# Edits to a minibinder against a pyridoxamine 5'-phosphate oxidase family protein

The target was a pyridoxamine 5'-phosphate oxidase family protein from a Hyphomicrobiaceae bacterium.

Target sequence: MGDIADQMLKQKVLALLSREHLMALSTLRHDGFPQTTWVNYINDDLTLYFACDAASQKSGNLALNPKVSLAIASETKNFNQLKGLSMSGTARRIKERARAGLIAQRLFHQLPQSRRYTPESPASLAVFEISPVAISLIDYSQGYGNSELIIL

Starting binder: RKLTPEQREFLEISLAALESINEIEDDDDRDERLSDFNFVWREFAEAFFSEDEIEDIYERLLELASR

The two are predicted to dock like this:
Amino acid sequence: MGDIADQMLKQKVLALLSREHLMALSTLRHDGFPQTTWVNYINDDLTLYFACDAASQKSGNLALNPKVSLAIASETKNFNQLKGLSMSGTARRIKERARAGLIAQRLFHQLPQSRRYTPESPASLAVFEISPVAISLIDYSQGYGNSELIIL
Amino acid sequence: RKLTPEQREFLEISLAALESINEIEDDDDRDERLSDFNFVWREFAEAFFSEDEIEDIYERLLELASR
């Protein structure tokens, strides 16, 4: 498995990340149960970004435990052609207001559908960065359950 | 006046977003997207510009996006 094979696999991951904009994101509640929600994201290289209500349960979960799991899949009705990825990673809230603002505006620009954020308190948007730990690239067109693992 | 790289990027992203909103044909959808844009924009604008200049910058962005 040389550098060329790793670069080709990374390019497949990047192509999928830049094409898809919706993930199923799992965070951990303080009682240990996962909470899974649909979240829009953007990427910069392998790093993902998303925003949510700062008062949301997802934001509170991440303040206590930054570990996440997520899945992204191509939109297809043919399950035998499913392409996607799963990722484990760590999420960090971006506290630097200018950096958070640039990312929030990029999220807004790439997501033209109504994505209303109505804070329930004076706290407003929380912007998160997800740093990947491991990525499984999924391509069922190569056989049911086919995947390739990347450890970062 | 010389803009920082962050101020320039913030304005460039803002302009592109407003240009995209202006292309929405349905008035209700366009107004809803503009309301969402305004919420996010105003949430972060003071990280880049002083309170005294924010309204002038906003009005200039609207003007530029309408060309």

All structures and binding effects described here were computed, and none was measured.

## E6G

Once E6G was introduced, the predicted interaction with the target weakened. In the binder's first helix, E6 had grazed target A98 and L102, whereas glycine grazed only L102. So small a contact change explained little, and glycine's tendency to loosen helices may have mattered more. The starting design remained the parent.

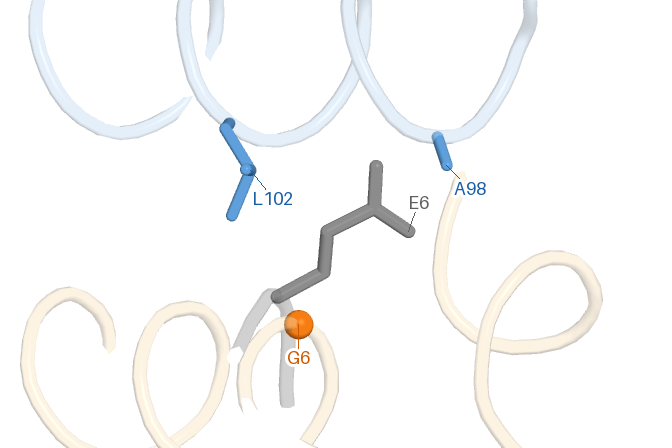
E6G near target A98 and L102, with the old side chain in gray, the new in orange and target residues in blue. Each close-up shows one of several predicted models, with close polar atoms joined by dashes; a bond that most other predictions lack is treated as absent in the text.

## A17V

Predicted binding after A17V was about the same. Like alanine, valine in the first helix rested against target F108, and it also reached H109. The binder's second helix gained contacts with target T118 and P122 but lost others with L125 and A104, so the changes may have offset one another. The edit was not kept.

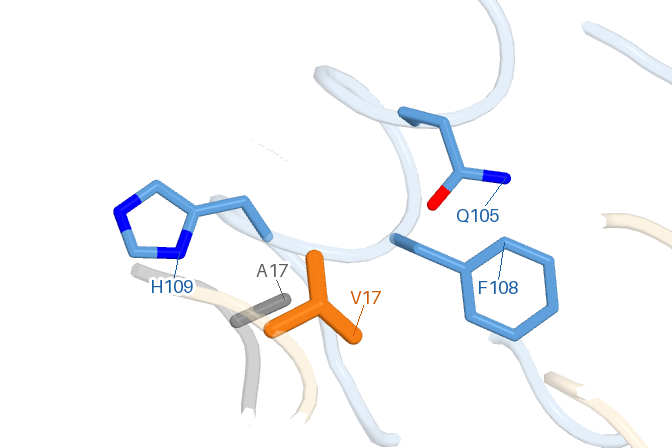
A17V beside target Q105, F108 and H109.

## E43K

Here E43K lowered predicted binding. In the second helix, E43 had formed a salt bridge with target R97. Lysine retained a backbone hydrogen bond to R97 and packed against target S124 and L125, but it replaced the ion pair with two neighboring positive charges, a plausible source of the penalty. The parent was retained.

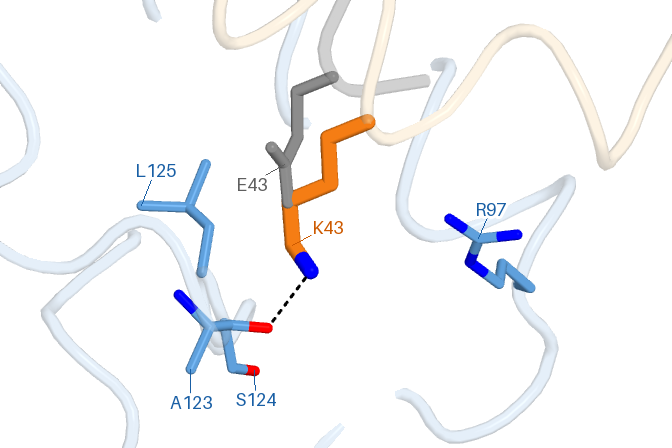
E43K with target R97, A123, S124 and L125.

## E9W

With E9W introduced, the modelled interaction weakened greatly. E9, in the first helix, had lain against target L102 while pairing with R106. The variant had no reliable bound structure, leaving its contacts unknown. Tryptophan's bulk, the missing negative charge or both could have been responsible, and the edit was discarded.

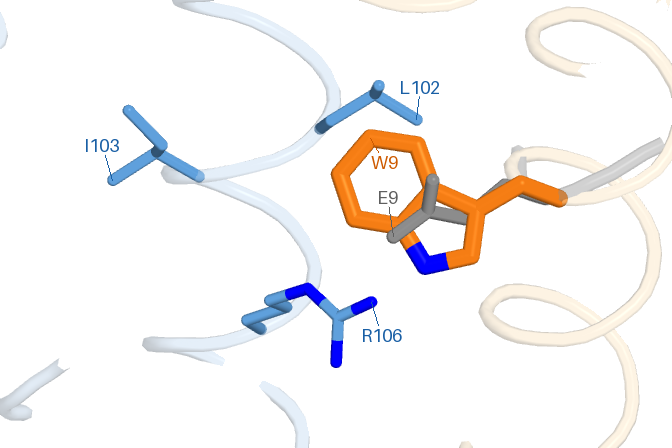
E9W, laid onto the parent's pose, near target L102, I103 and R106.

## E6Y+A16S+F39V

Binding after E6Y+A16S+F39V was predicted to be weaker. In the first helix, Y6 packed against target A98 and L102, and S16 hydrogen-bonded to H109, all previously glancing contacts. In the second, V39 met target T118 instead of L125. Losing the phenylalanine's nonpolar contact may have outweighed the gains, but no edit was isolated, and none was kept.

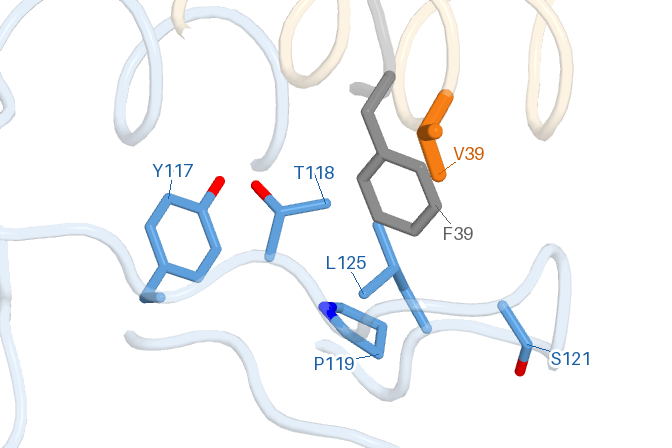
F39V among target Y117, T118, P119, S121 and L125.

## A17S+D36Q+F48L

Here A17S+D36Q+F48L sharply lowered predicted binding. Binder positions 17 and 36 both left target F108: S17 hydrogen-bonded to H109, and Q36 to T118 and the Y117 backbone. Late in the second helix, L48 held target A98 but lost L102, while binder F39 and V40 lost target L125. The new hydrogen bonds apparently could not make up for so much lost packing, and the parent stood.

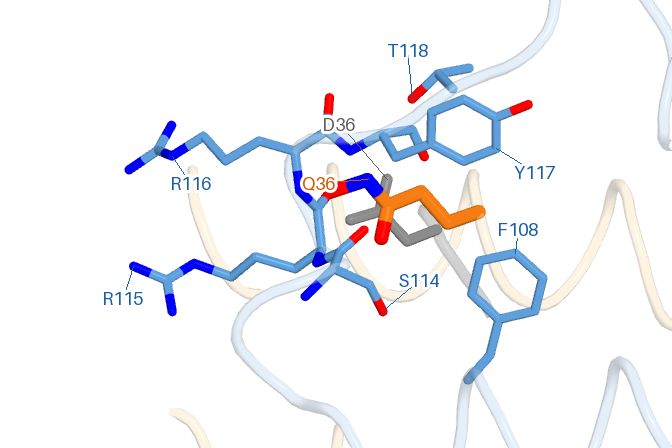
D36Q with target F108 and the loop from S114 to T118.

## R33S

Once R33S was introduced, the computed interaction weakened. From the second helix, R33 had packed against target F108 and hydrogen-bonded to the backbones of F108 and L111. Arginine suits such a site because its long stem can lie along a ring while its tip donates hydrogen bonds to carbonyls. Serine, probably too short for either role, only brushed F108 and the following loop. It was not kept.

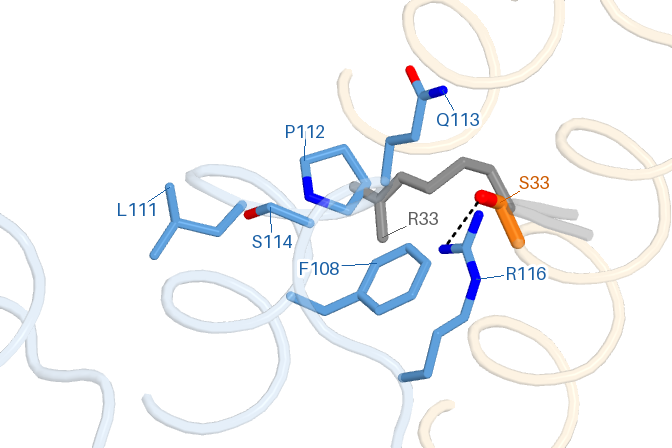
R33S near target F108, L111, P112, Q113 and R116.

## E6Q+I13L+F37L

Predicted binding after E6Q+I13L+F37L was stronger. Q6 packed against target L102, which glutamate had only grazed. L13, also in the first helix, kept target Q105 but exchanged packing on R106 for a backbone hydrogen bond with H109. In the second helix, L37 preserved the phenylalanine's contact with target F108.

Nearby, binder V40 shifted from target L125 to Q105, and binder E43 gained a hydrogen bond to the L125 backbone. Both helices may have settled into a better fit, although no single edit could be credited. This variant became the parent.

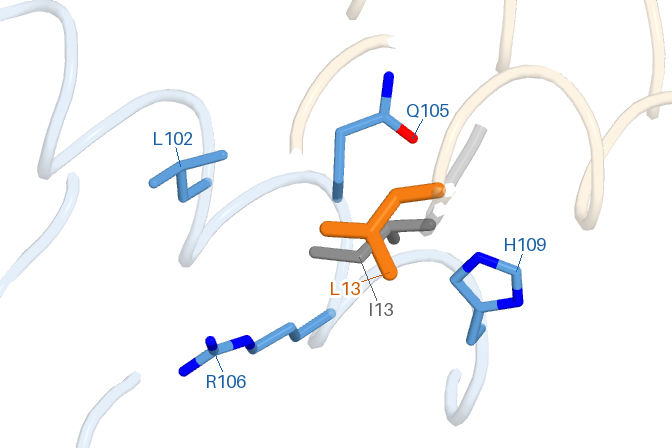
I13L beside target L102, Q105, R106 and H109.

## R33F

Here R33F lowered predicted binding substantially. Phenylalanine packed against target F108 and R116 but could not supply arginine's hydrogen bond to the F108 backbone. The binder's first helix also lost contacts with target L102, F108 and H109. Packing alone seemed insufficient at position 33, and the edit was dropped.

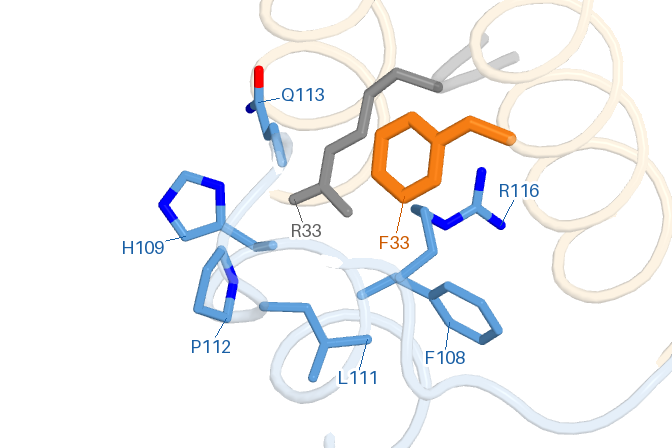
R33F with target F108, H109, L111 and R116.

## A16S+L37R+F39P

With A16S+L37R+F39P introduced, the predicted interaction weakened. S16 again hydrogen-bonded to target H109, but R37 found no stable partner where leucine had covered F108. P39 met target Y117 in place of P119 and L125. The binder shifted, and its R33 lost hold of target F108. Charge at a nonpolar contact and proline within a helix were both plausible causes. None of the edits was kept.

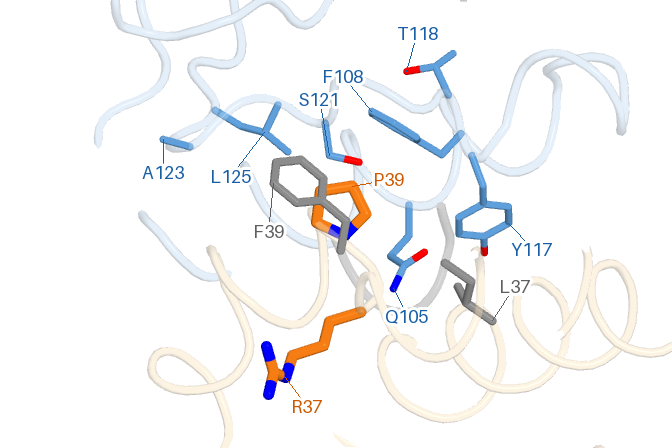
F39P and L37R near target Q105, F108, Y117 and L125.

## Q6P+E9F+R33L

Binding after Q6P+E9F+R33L was predicted to be much weaker, and no dependable pose emerged. The edits removed the side chains that had covered target L102, paired with R106 and hydrogen-bonded to the F108 backbone. Proline may also have disturbed the binder's first helix. These effects could not be separated, and the parent was unchanged.

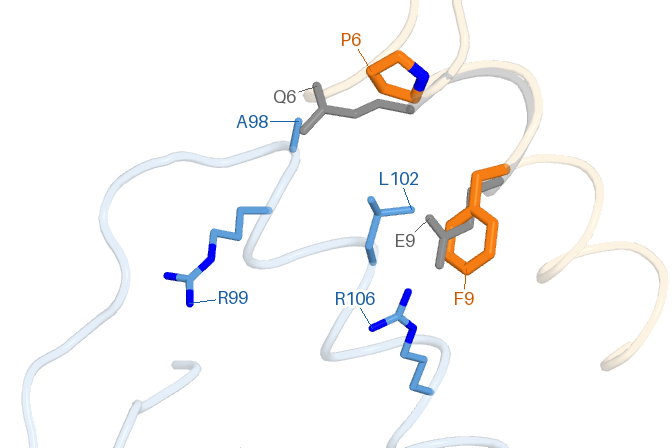
E9F and Q6P, laid onto the parent's pose, near target A98, R99, L102 and R106.

## R33S in the E6Q+I13L+F37L parent

Here R33S lowered predicted binding, as it had in the starting design. Serine merely skimmed target F108 and P112, without arginine's packing or its hydrogen bond to the backbone, and binder L13 lost its bond with target H109. The repeated result suggested a need for arginine's reach in both backgrounds, and R33 stayed.

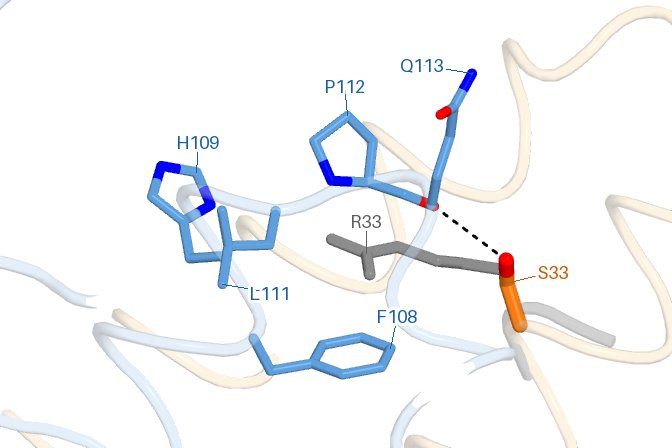
R33S beside target F108, H109, L111 and P112.

## Q6I+F10L+R33F

Once Q6I+F10L+R33F was introduced, the modelled interaction weakened greatly. In the parent's first helix, Q6 had contacted target L102, and F10 had spread over G101, L102 and Q105. The variant could not be placed with confidence. R33F had already been very costly alone, so the result said little about the other two edits. All were discarded.

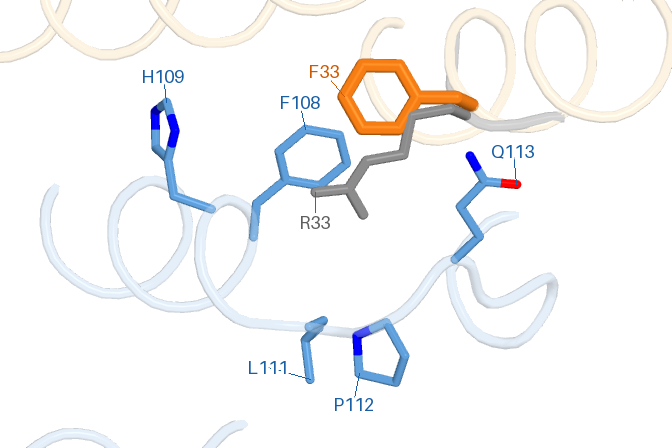
R33F, laid onto the parent's pose, near target F108, H109, L111 and Q113.

## Q6L+E9D+F10D

Predicted binding after Q6L+E9D+F10D was far weaker, with no trustworthy bound structure. All three binder positions had packed around target L102. D9 kept the charge that had paired with target R106 but shortened its reach, while D10 put a carboxylate where a ring had covered the target helix. Either could have been costly, though neither was isolated. The parent stood.

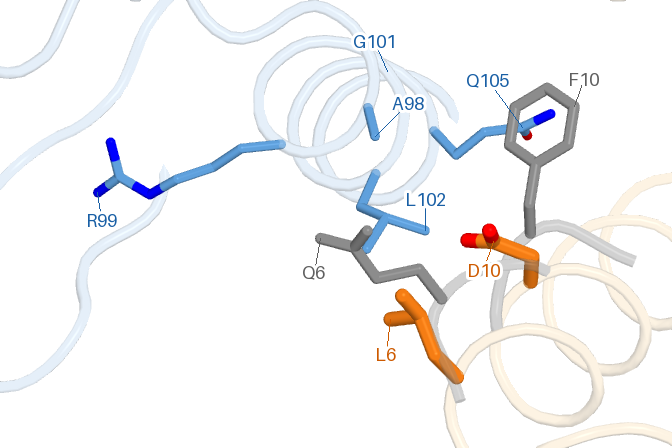
F10D and Q6L, laid onto the parent's pose, near target A98, G101, L102 and Q105.

## E43Q

Here E43Q kept predicted binding roughly steady. Glutamine lost the salt bridge with target R97 but preserved the backbone hydrogen bonds involving R97 and L125, along with packing on S124. The ion pair therefore seemed dispensable when a neutral polar side chain of similar shape took glutamate's place. The edit was not carried forward.

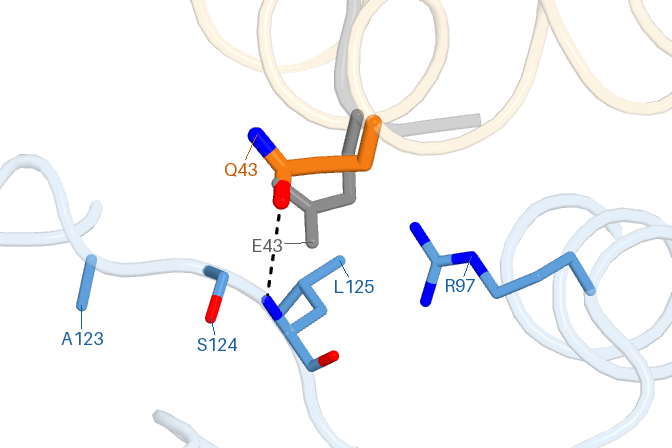
E43Q with target R97, A123, S124 and L125.

## E43K in the E6Q+I13L+F37L parent

With E43K introduced, the predicted interaction weakened markedly. Lysine hydrogen-bonded to target S124 but lost the R97 salt bridge and the bond to the L125 backbone. Binder F44 also lost its contact with target R97, and binder L13 its bond with target H109. Since glutamine had been tolerated, positive charge near R97 was a likelier cause than the missing ion pair. E43 was retained.

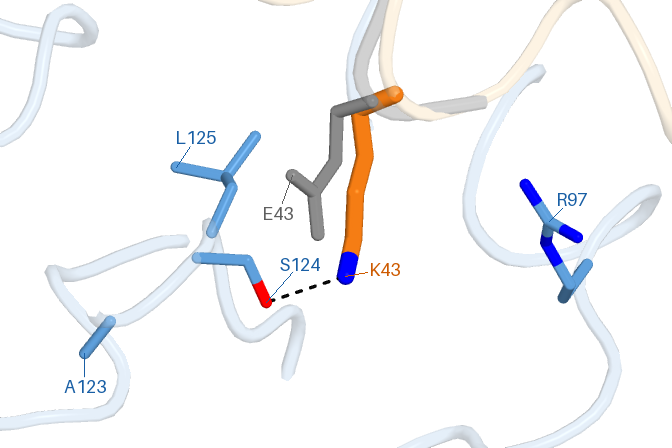
E43K near target R97, A123, S124 and L125.

## V40I

Binding after V40I was predicted to be stronger. In the second helix, valine had packed against target Q105 and Y117. Isoleucine, longer by one carbon, kept Q105 and contacted F108 instead of Y117. It probably completed the nonpolar cover that binder A17, L37 and the stem of R33 gave that ring. This variant became the parent.

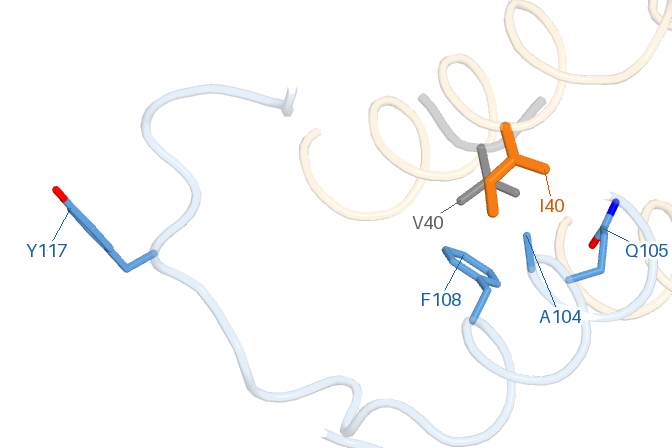
V40I among target A104, Q105, F108 and Y117.

## L13M+R33Y+D36A

Here L13M+R33Y+D36A lowered predicted binding. M13 packed against target Q105 and R106 but lacked the backbone hydrogen bond with H109. A36, like aspartate, contacted target F108. Y33 hydrogen-bonded to the backbones of target L111 and P112 but gave up both of arginine's interactions with F108. That loss fitted the earlier results at position 33, though it was not isolated here, and the edits were not kept.

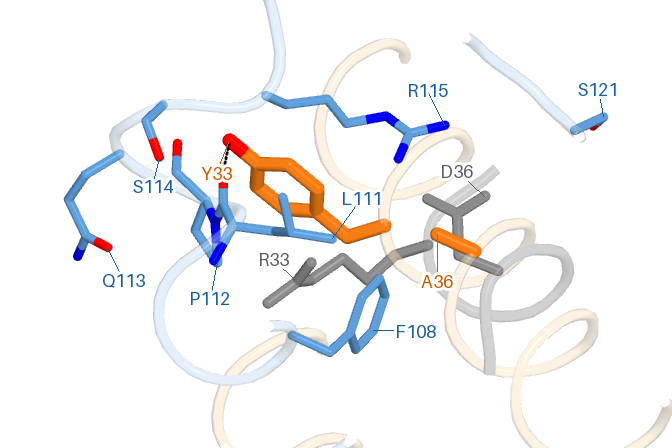
R33Y and D36A near target F108, L111, P112 and Q113.

## The resulting design

The best design carried E6Q+I13L+F37L+V40I. It had a confidently modelled interface and was predicted to bind more strongly than the starting binder.

Final binder: RKLTPQQREFLELSLAALESINEIEDDDDRDERLSDLNFIWREFAEAFFSEDEIEDIYERLLELASR

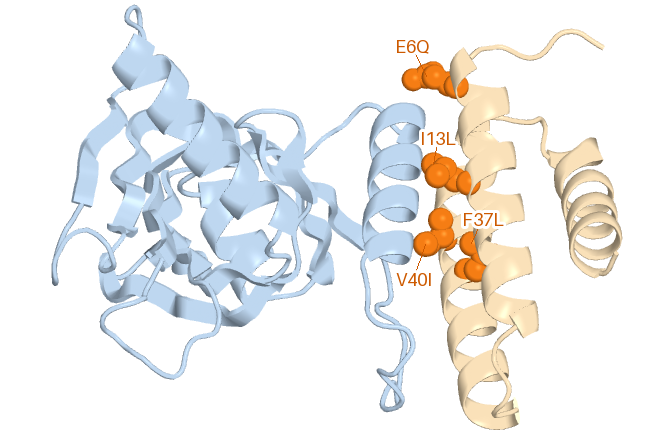
The final complex, with the target in pale blue, the binder in pale orange and side chains differing from the start as orange spheres.

## What the target wanted from a binder

The predictions favored two binder helices laid against the target helix running from R97 to H109. Target F108 was best served by nonpolar side chains at binder positions 17, 37 and 40: alanine or valine at 17, leucine at 37 in the best design, and isoleucine rather than valine at 40. At position 33 they favored arginine, which both packed on F108 and hydrogen-bonded to its backbone. Every variant that replaced it fared worse.

Around target L102, Q105 and R106, the favored arrangement combined glutamate at binder position 9 with F10, Q6 and L13, although the last three were never tested singly. Binder F39, F44, A47 and F48 provided nonpolar contacts across target R97 to A104 and around L125, but their individual contributions were likewise unresolved. Position 43 accepted glutamate or glutamine.

The predictions argued against lysine facing target R97, tryptophan at binder position 9 and glycine at 6. Less directly, they discouraged proline within the helices, charged replacements for F10 or L37, and trading nonpolar packing for new hydrogen bonds at the edge of the site.